# Shaping a minibinder for a phospholipase D-like domain

The starting design is a helical minibinder of 67 residues, and its target is a phospholipase D-like domain-containing protein from Actinomycetes. The model cannot settle on where this binder sits, so at the outset none of its residues has a dependable partner.

Target sequence: MRARTIRRGHNRTTDDLRALMQSLFVAELLQPSDELWLISPWISDIAVIDNADLGFSGLQPDWGARDILLSEILGALTVRGCAVYVELRPDDHNTRFVKRLRAAAPSGASLNLRTSEVLHEKGLLADSFILSGSMNVTYSGVQLLDELVRLDTSASAIAEARLAFRARWGIA

Starting binder: DKDKKELREDFADAFFIFLEKALGKKPDEWSFEEIRKFIKENPYKFNEYFPGVSPEELLDALEEEME

Here is the predicted structure of the unmutated complex.
């Protein structure tokens, strides 16, 4: 498999980034990673999957004809056996996302949520990819910050990111 | 355009991740005919999972890379 590092310029649209995130999360819903990490100082519960025409009912039949929010997707992943790790600041900006995420994950699911007052790392890590850089998941599905975003599917980049994230949480 | 090329490469990577999960095989075990058959038999899934991506353009690019 070819390793590729992709850099996104300041003028890329939010719709392009959302479409990429939709594609990545759809694949995760089909076959969940063993672990998924979402680390960002600020996380809004953005719309990620466009289910307006019921196009994704094969993956999750109880989703209605509407946008599917990040919290709902992460909750569904925990139901499907993914160990989900989320780290963010203890900031009022994050309160609604955290409440919805906890409600979306059933009791006993592997949802691991942590707040850190000093948090500068940002990343979305699964078994098959790492999205890294200064991307903030902000404001109700409309805006990503105009920052450098890097998608990397190489095994070495994924392993390095996993080691760094696990070390951050004190787990081996 | 460089930005459009990079975006197509991002979607190609996302599609490869999806396809590996859907077919249950590693990429070096795929044949182009298997991928073409999957898309033909599941056009609804392709359009649902990768809206805004031309399957014909993606298949053309994949055919060149797999040769």
């Amino acid at each position: 498999m070819r390793a590729r590092t992709i850099r996104r310029g300041h003028n890329r649209t939010t719709d392009d980034l959302r479409a990429l995130m939709q594609s990545l999360f759809v694949a995760e819903l089909l076959q969940p990673s063993d672990e998924l990490w979402l680390i960002s100082p600020w996380i809004s519960d953005i719309a990620v999957i466009d289910n307006a025409d019921l196009g994704f009912s094969g993956l999750q039949p109880d989703w209605g004809a509407r946008d599917i929010l990040l919290s709902e997707i992460l909750g569904a992943l925990t139901v499907r056996g993914c160990a989900v790790y989320v780290e963010l600041r203890p900031d009022d900006h994050n309160t609604r996302f955290v409440k919805r995420l906890r409600a979306a994950a059933p009791s006993g699911a592997s949802l691991n949520l942590r707040t850190s007052e000093v948090l500068h790392e940002k990343g979305l890590l699964a078994d098959s990819f790492i999205l890294s850089g200064s991307m903030n998941v902000t404001y109700s599905g409309v805006q990503l910050l105009d920052e450098l975003v890097r998608l990397d599917t190489s095994a070495s980049a994924i392993a390095e990111a996993r080691l760094a994230f696990r070390a951050r949480w004190g787990i081996a | 355009d460089k930005d459009k090329k990079e975006l197509r490469e991002d979607f190609a990577d996302a599609f490869f991740i999806f396809l590996e999960k859907a077919l249950g095989k590693k990429p070096d075990e795929w044949s182009f005919e298997e991928i073409r058959k999957f898309i033909k038999e599941n056009p609804y899934k392709f359009n649902e999972y990768f809206p805004g991506v031309s399957p014909e353009e993606l298949l053309d690019a994949l055919e060149e890379e797999m040769e």

All structures here are computed, and each change in binding reflects a model's judgment of the interface, not a measurement. Every step mutates the baseline, the best design so far, and is compared with it.

## 1. K21T and E48H

Binder Lys21 lies in the first helix and Glu48 in the third, neither with known contacts. Replacing them with threonine and histidine weakens predicted binding. The binder remains unplaced, and the two effects cannot be separated.

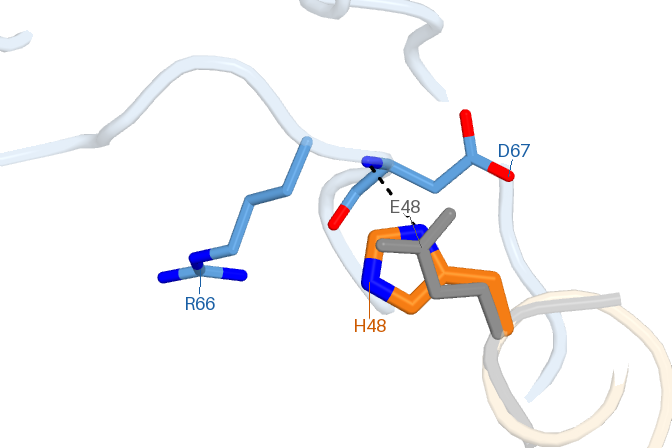
E48H near target Arg66 and Asp67, with the old binder laid onto the new pose; close-ups show old side chains in gray, new ones in orange and target residues in blue. Throughout, dashed lines are the polar contacts of just the one model drawn; the text counts only contacts that most of the models share.

## 2. A14L

Binder Ala14, also without an established partner, becomes the bulkier leucine in the first helix. Predicted binding is weaker. No reliable placement emerges to show why.

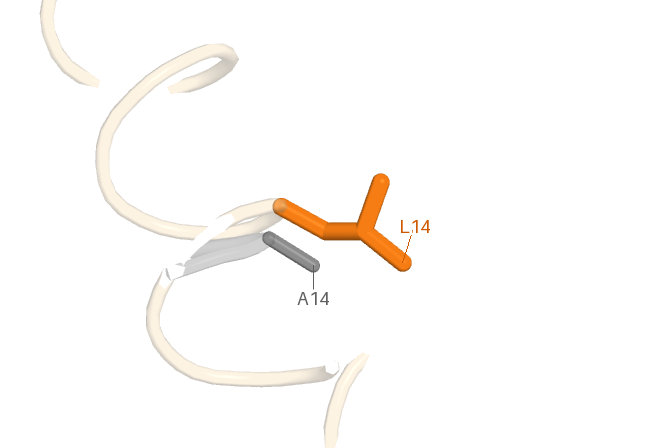
A14L, with the old binder laid onto the new pose and no target residue near enough to draw.

## 3. F11Y and K21I

In the same helix, binder Phe11 gains a hydroxyl and Lys21 becomes hydrophobic. The pair lowers predicted binding, with no trustworthy contacts before or after.

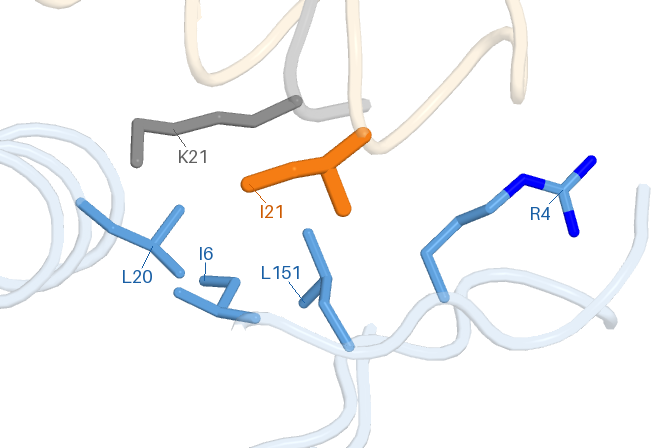
K21I near target Arg4, Ile6, Leu20 and Leu151, with the old binder laid onto the new pose.

## 4. A14K

Binder Ala14 now takes a long, positively charged side chain. Like leucine, lysine gives weaker predicted binding and no settled position. One inference is that this site prefers a small residue.

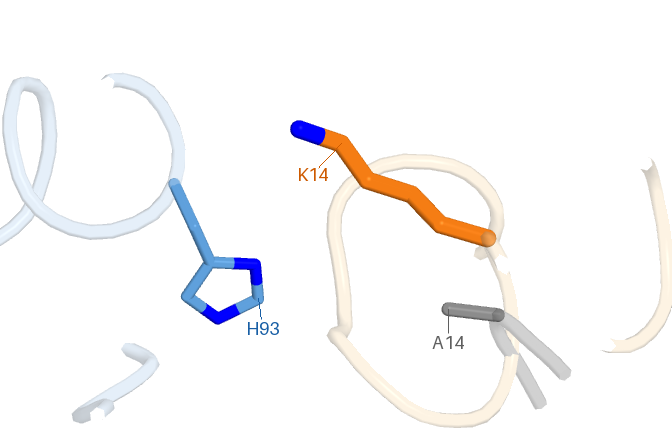
A14K near target His93, with the old binder laid onto the new pose.

## 5. D10R

This mutation reverses the charge of binder Asp10, a first-helix residue with no assigned partner. Predicted binding falls, and the placement is still too uncertain to supply a reason.

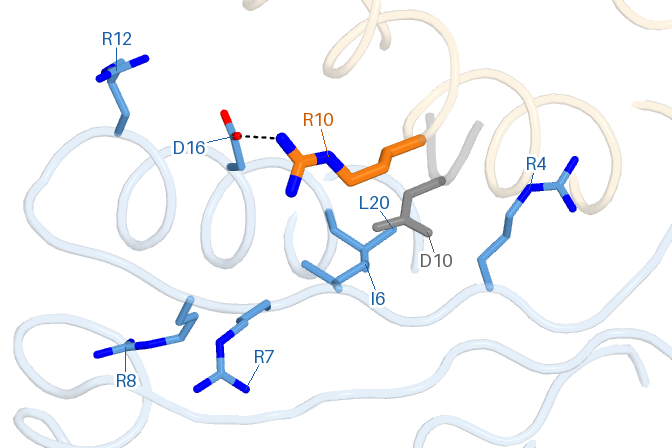
D10R with target residues including Arg4, Arg7, Arg12 and Asp16.

## 6. D3Y and K21S

Binder Asp3, near the amino terminus, becomes aromatic, while Lys21 shortens to serine. The result is weaker predicted binding. Neither position has dependable contacts in either design.

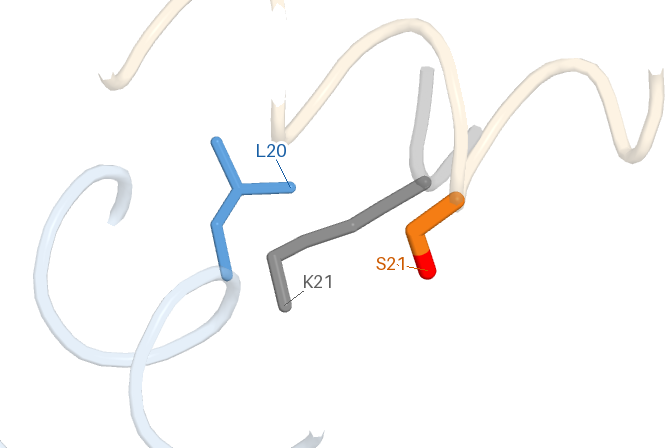
K21S near target Leu20, with the old binder laid onto the new pose.

## 7. K21R

Arginine keeps the positive charge of binder Lys21 but spreads it over a broad, flat group. Predicted binding is weaker, and the binder is still unplaced. Charge alone seems not to capture what this position needs. The starting design remains the baseline.

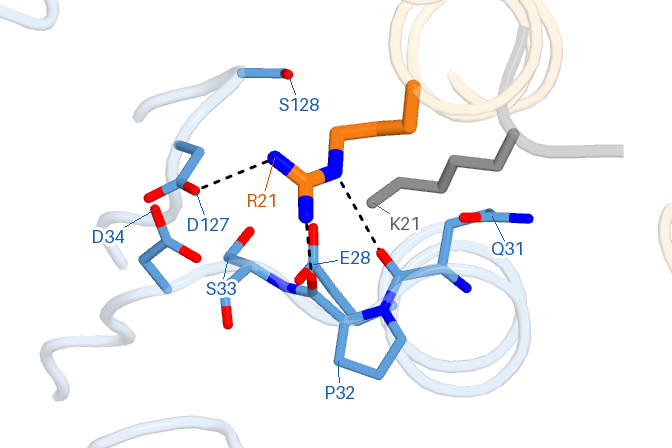
K21R with target residues including Glu28, Gln31, Asp34 and Asp127.

## 8. L7F and F11M

Binder Leu7 and Phe11 lie one turn apart in the first helix, with no defined partners. One gains an aromatic ring, and the other trades its ring for a flexible chain. Predicted binding is much stronger, and the binder now takes a well-defined position.

Binder Phe7 rests against target Asp16 and Ala19, while Met11 fits against target Ala19, Leu20 and Ser23, all on one helix. Plausibly, the ring covers the shallow surface around the alanine, and methionine bends into a space that suits a rigid ring poorly. Neither mutation is tested alone, so they share the credit. Both enter the baseline.

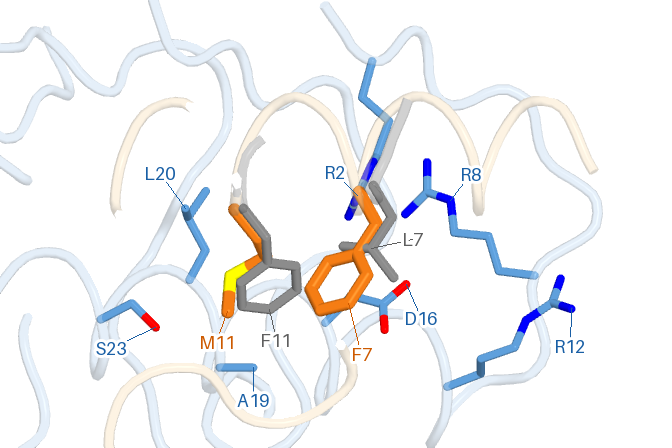
L7F and F11M with target residues including Asp16, Ala19, Leu20 and Ser23.

## 9. F7Y

A hydroxyl is added to binder Phe7, the ring lying against target Asp16 and Ala19. Predicted binding drops sharply. Tyrosine keeps both contacts, while binder Lys4 comes close to the like-charged target Arg12. That repulsion, or the cost of stripping water from the hydroxyl, may contribute, but the contacts do not fully explain the loss.

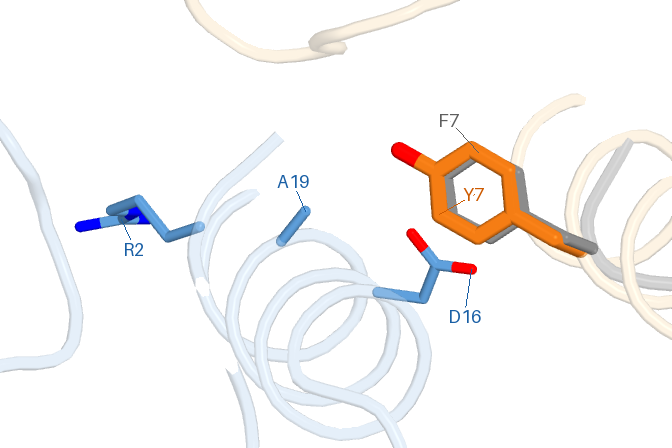
F7Y with target Arg2, Asp16 and Ala19.

## 10. E6M

Binder Glu6, in the first helix, only grazes target Arg4. With methionine here, predicted binding is much weaker.

The new side chain meets target Ile6, binder Tyr49 leans on target Ser23, and binder Glu48 hydrogen-bonds to target Gln22 in place of their former backbone bond. However, binder Met11 and Ala14 both lose target Ser23. The hydrophobic contact at the edge may shift the helix away from a better central fit.

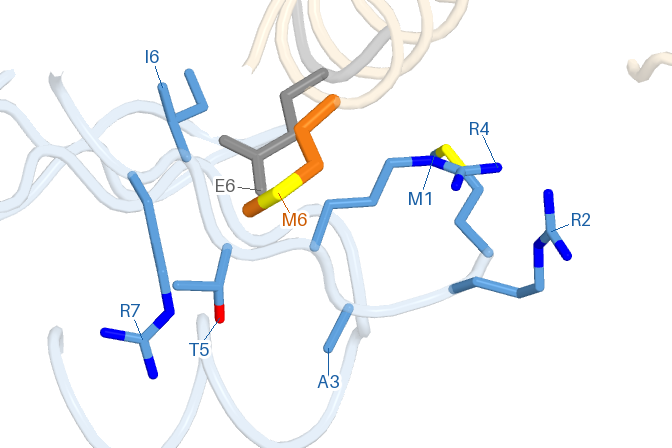
E6M with target residues including Arg4, Thr5 and Ile6.

## 11. E6D

Aspartate shortens binder Glu6, which brushes target Arg4, while keeping its charge. Predicted binding is essentially unchanged, so glutamate stays. Asp6 has no consistent partner, suggesting that the light contact is dispensable.

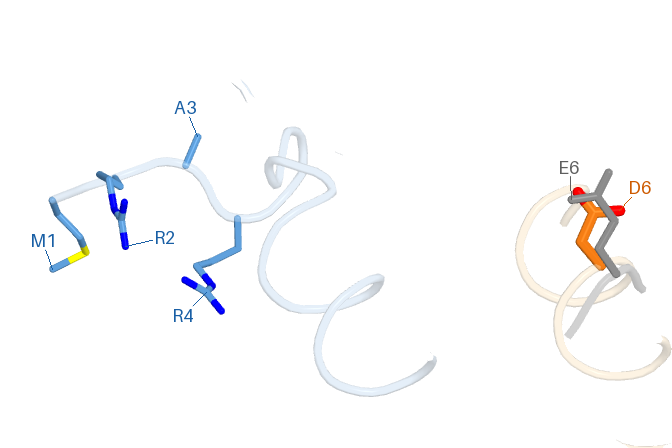
E6D with target Met1, Arg2, Ala3 and Arg4.

## 12. A14I and K21Y

Binder Ala14 sits against target Ser23 and Leu24. Binder Lys21 lies along target Ala27 and Gln31, forming a salt bridge with Glu28 and a hydrogen bond to the Gln31 backbone. Enlarging the first to isoleucine and making the second aromatic greatly weakens predicted binding.

The binder loses its defined position. Isoleucine may crowd the target helix, and tyrosine cannot make the salt bridge; either or both could be responsible.

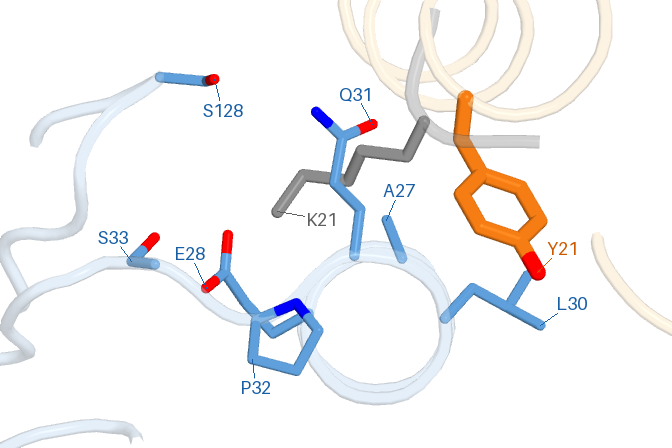
K21Y with target residues including Ala27, Glu28 and Gln31.

## 13. F50W

Binder Phe50, in the loop after the third helix, touches target Ser23. Tryptophan leaves predicted binding far weaker. It finds no stable contact, binder Met11 and Ala14 come away from target Ser23, and binder Phe7 loses target Ala19. The larger ring probably disturbs the close fit of several side chains around the serine.

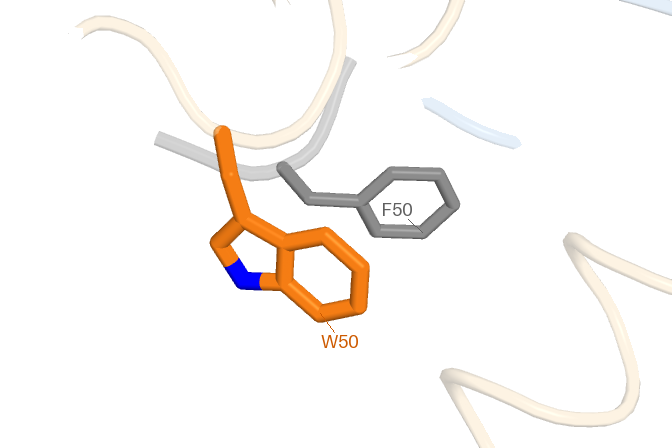
F50W, with the old binder laid onto the new pose and no target residue near enough to draw.

## 14. D13H

Histidine replaces binder Asp13, which reaches from the first helix to target Thr153. Predicted binding holds about level, and aspartate is retained. His13 makes only glancing contacts with target Met1, Arg4, Leu151 and Thr153, as might be expected of a tolerant position at the rim.

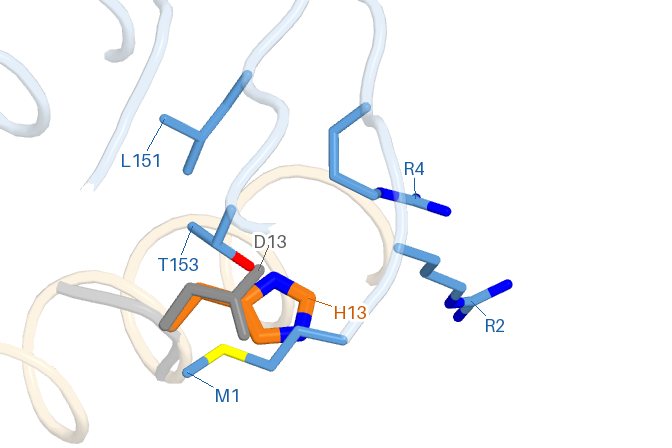
D13H with target Met1, Arg2, Arg4, Leu151 and Thr153.

## 15. D10E and A14N

Binder Asp10, against target Leu20 and Leu151, lengthens by one carbon. Binder Ala14, against target Ser23 and Leu24, becomes larger and polar. Predicted binding falls steeply, and the model can no longer place the binder reliably. Crowding at position 14 would agree with every earlier mutation there, although the longer acid may also matter.

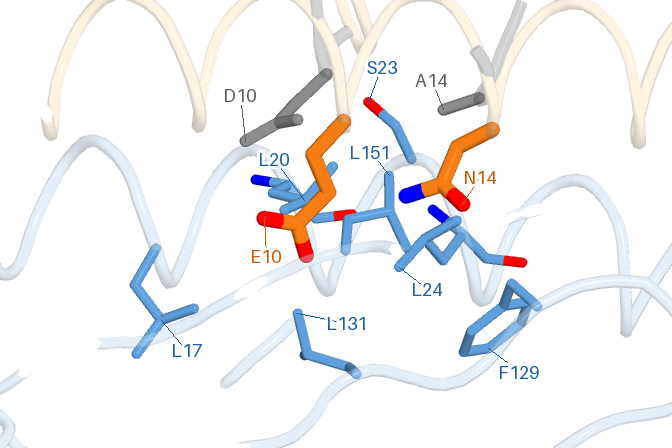
D10E and A14N laid onto the earlier design's pose, with target residues including Leu20, Ser23, Leu24 and Leu151.

## 16. F7H and F50L

Two binder rings change: Phe7, against target Asp16 and Ala19, and Phe50, against target Ser23. The combination gives much weaker predicted binding.

Binder His7 hydrogen-bonds to target Arg12 and keeps Asp16 but loses Ala19, while Leu50 hardly reaches target Ser23. Binder Asp10 gains salt bridges with target Arg7 and Arg12, and binder Phe16 meets target Met1. Meanwhile, binder Met11 and Ala14 lose target Ser23, and binder Tyr49 loses target Phe56. The added polar bonds apparently cannot make up for looser central packing, though neither mutation can be singled out.

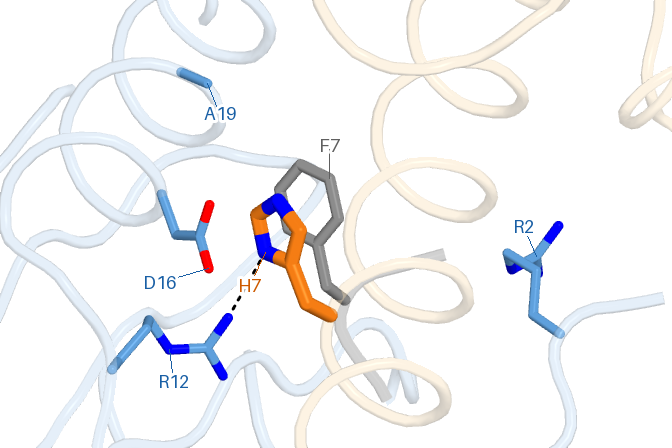
F7H with target Arg2, Arg12, Asp16 and Ala19.

## 17. E48R

Binder Glu48, in the third helix, shares a backbone hydrogen bond with target Gln22 and sits near the like-charged target Asp53. Reversing its charge makes predicted binding stronger.

Binder Arg48 keeps the backbone bond, forms a salt bridge with target Asp53, and lies against target Gly55 and Phe56. The likely reason is that repulsion becomes attraction while the long side chain covers more surface. Histidine in step 1 is a poor comparison, since it came with a second mutation in an unplaced binder. E48R joins the baseline.

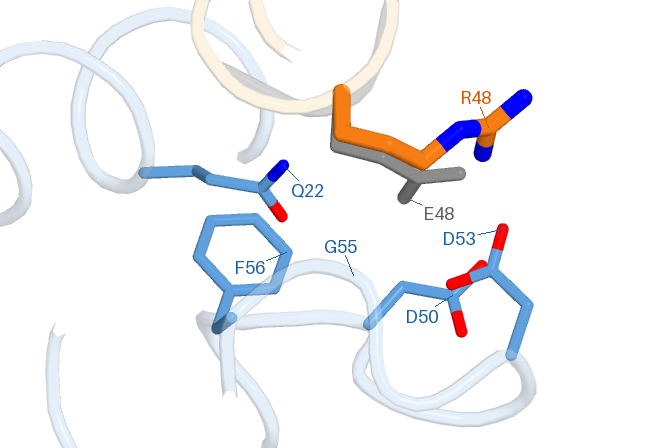
E48R with target Gln22, Asp50, Asp53, Gly55 and Phe56.

## 18. K4R

Binder Lys4, early in the first helix, has no regular target contact. With arginine, predicted binding is about the same, so lysine stays. The new side chain forms a salt bridge with target Asp16, but such a pair, if exposed, competes with water and may add little.

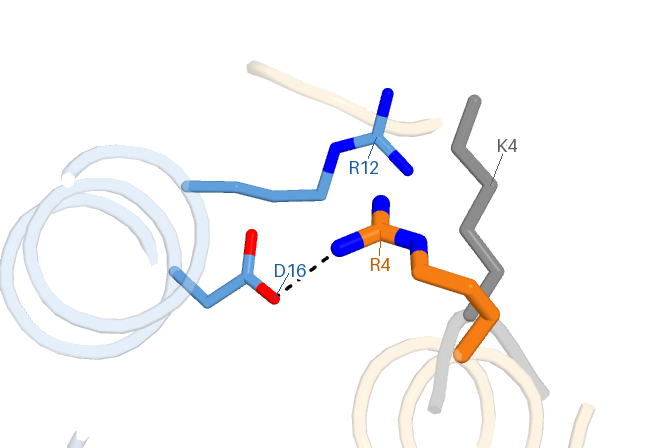
K4R with target Arg12 and Asp16.

## 19. F38Y

Binder Phe38, in the second helix, makes no lasting contact with the target. Adding a hydroxyl leaves predicted binding much as it was, and the mutation is not kept. Tyrosine likewise has no partner. Elsewhere, a salt bridge between binder Asp13 and target Arg4 disappears at no apparent cost, consistent with the tolerance seen in step 14.

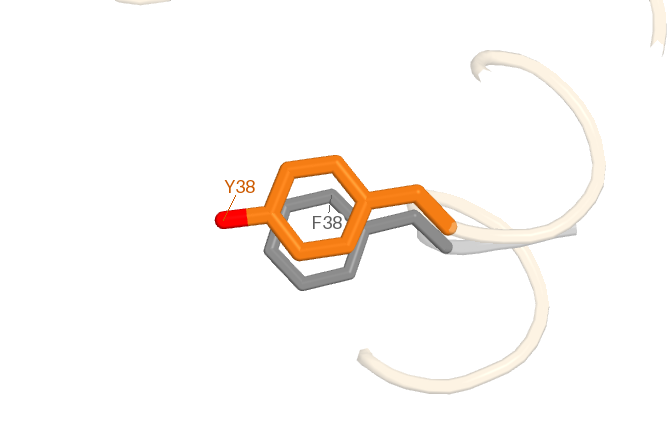
F38Y, with no target residue near enough to draw.

## What this target wants from a binder

The best design carries L7F, F11M and E48R. Its modelled interface is well defined, and its predicted binding is far stronger than that of the starting design.

Final binder: DKDKKEFREDMADAFFIFLEKALGKKPDEWSFEEIRKFIKENPYKFNRYFPGVSPEELLDALEEEME

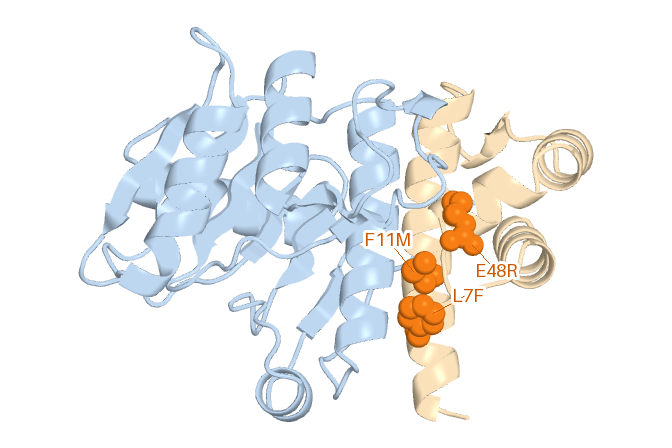
The final complex, with the target in pale blue, the binder in pale orange and the side chains that differ from the start as orange spheres.

The predictions favor a close fit along the target helix from Asp16 to Glu28. On the binder, that means a nonpolar ring at position 7 over target Ala19, flexible methionine at 11, small alanine at 14 and phenylalanine at 50, the last three converging on target Ser23. Binder Ile17, Phe18 and Tyr49 extend the hydrophobic surface toward target Phe129, Val26 and Phe56, respectively, although they are not varied here.

Around this center, the predictions favor matched charges: binder Arg48 with target Asp53, binder Lys21 with target Glu28, and binder Asp10 with target Arg12. The evidence is most direct for position 48. Binder positions 4, 13 and 38 tolerate the replacements tried.

They disfavor a larger residue at binder position 14, tryptophan at 50, a polar ring at 7, methionine at 6 and a negative charge facing target Asp53. In these models, new contacts at the edge do not compensate for losing the fit around target Ala19 and Ser23.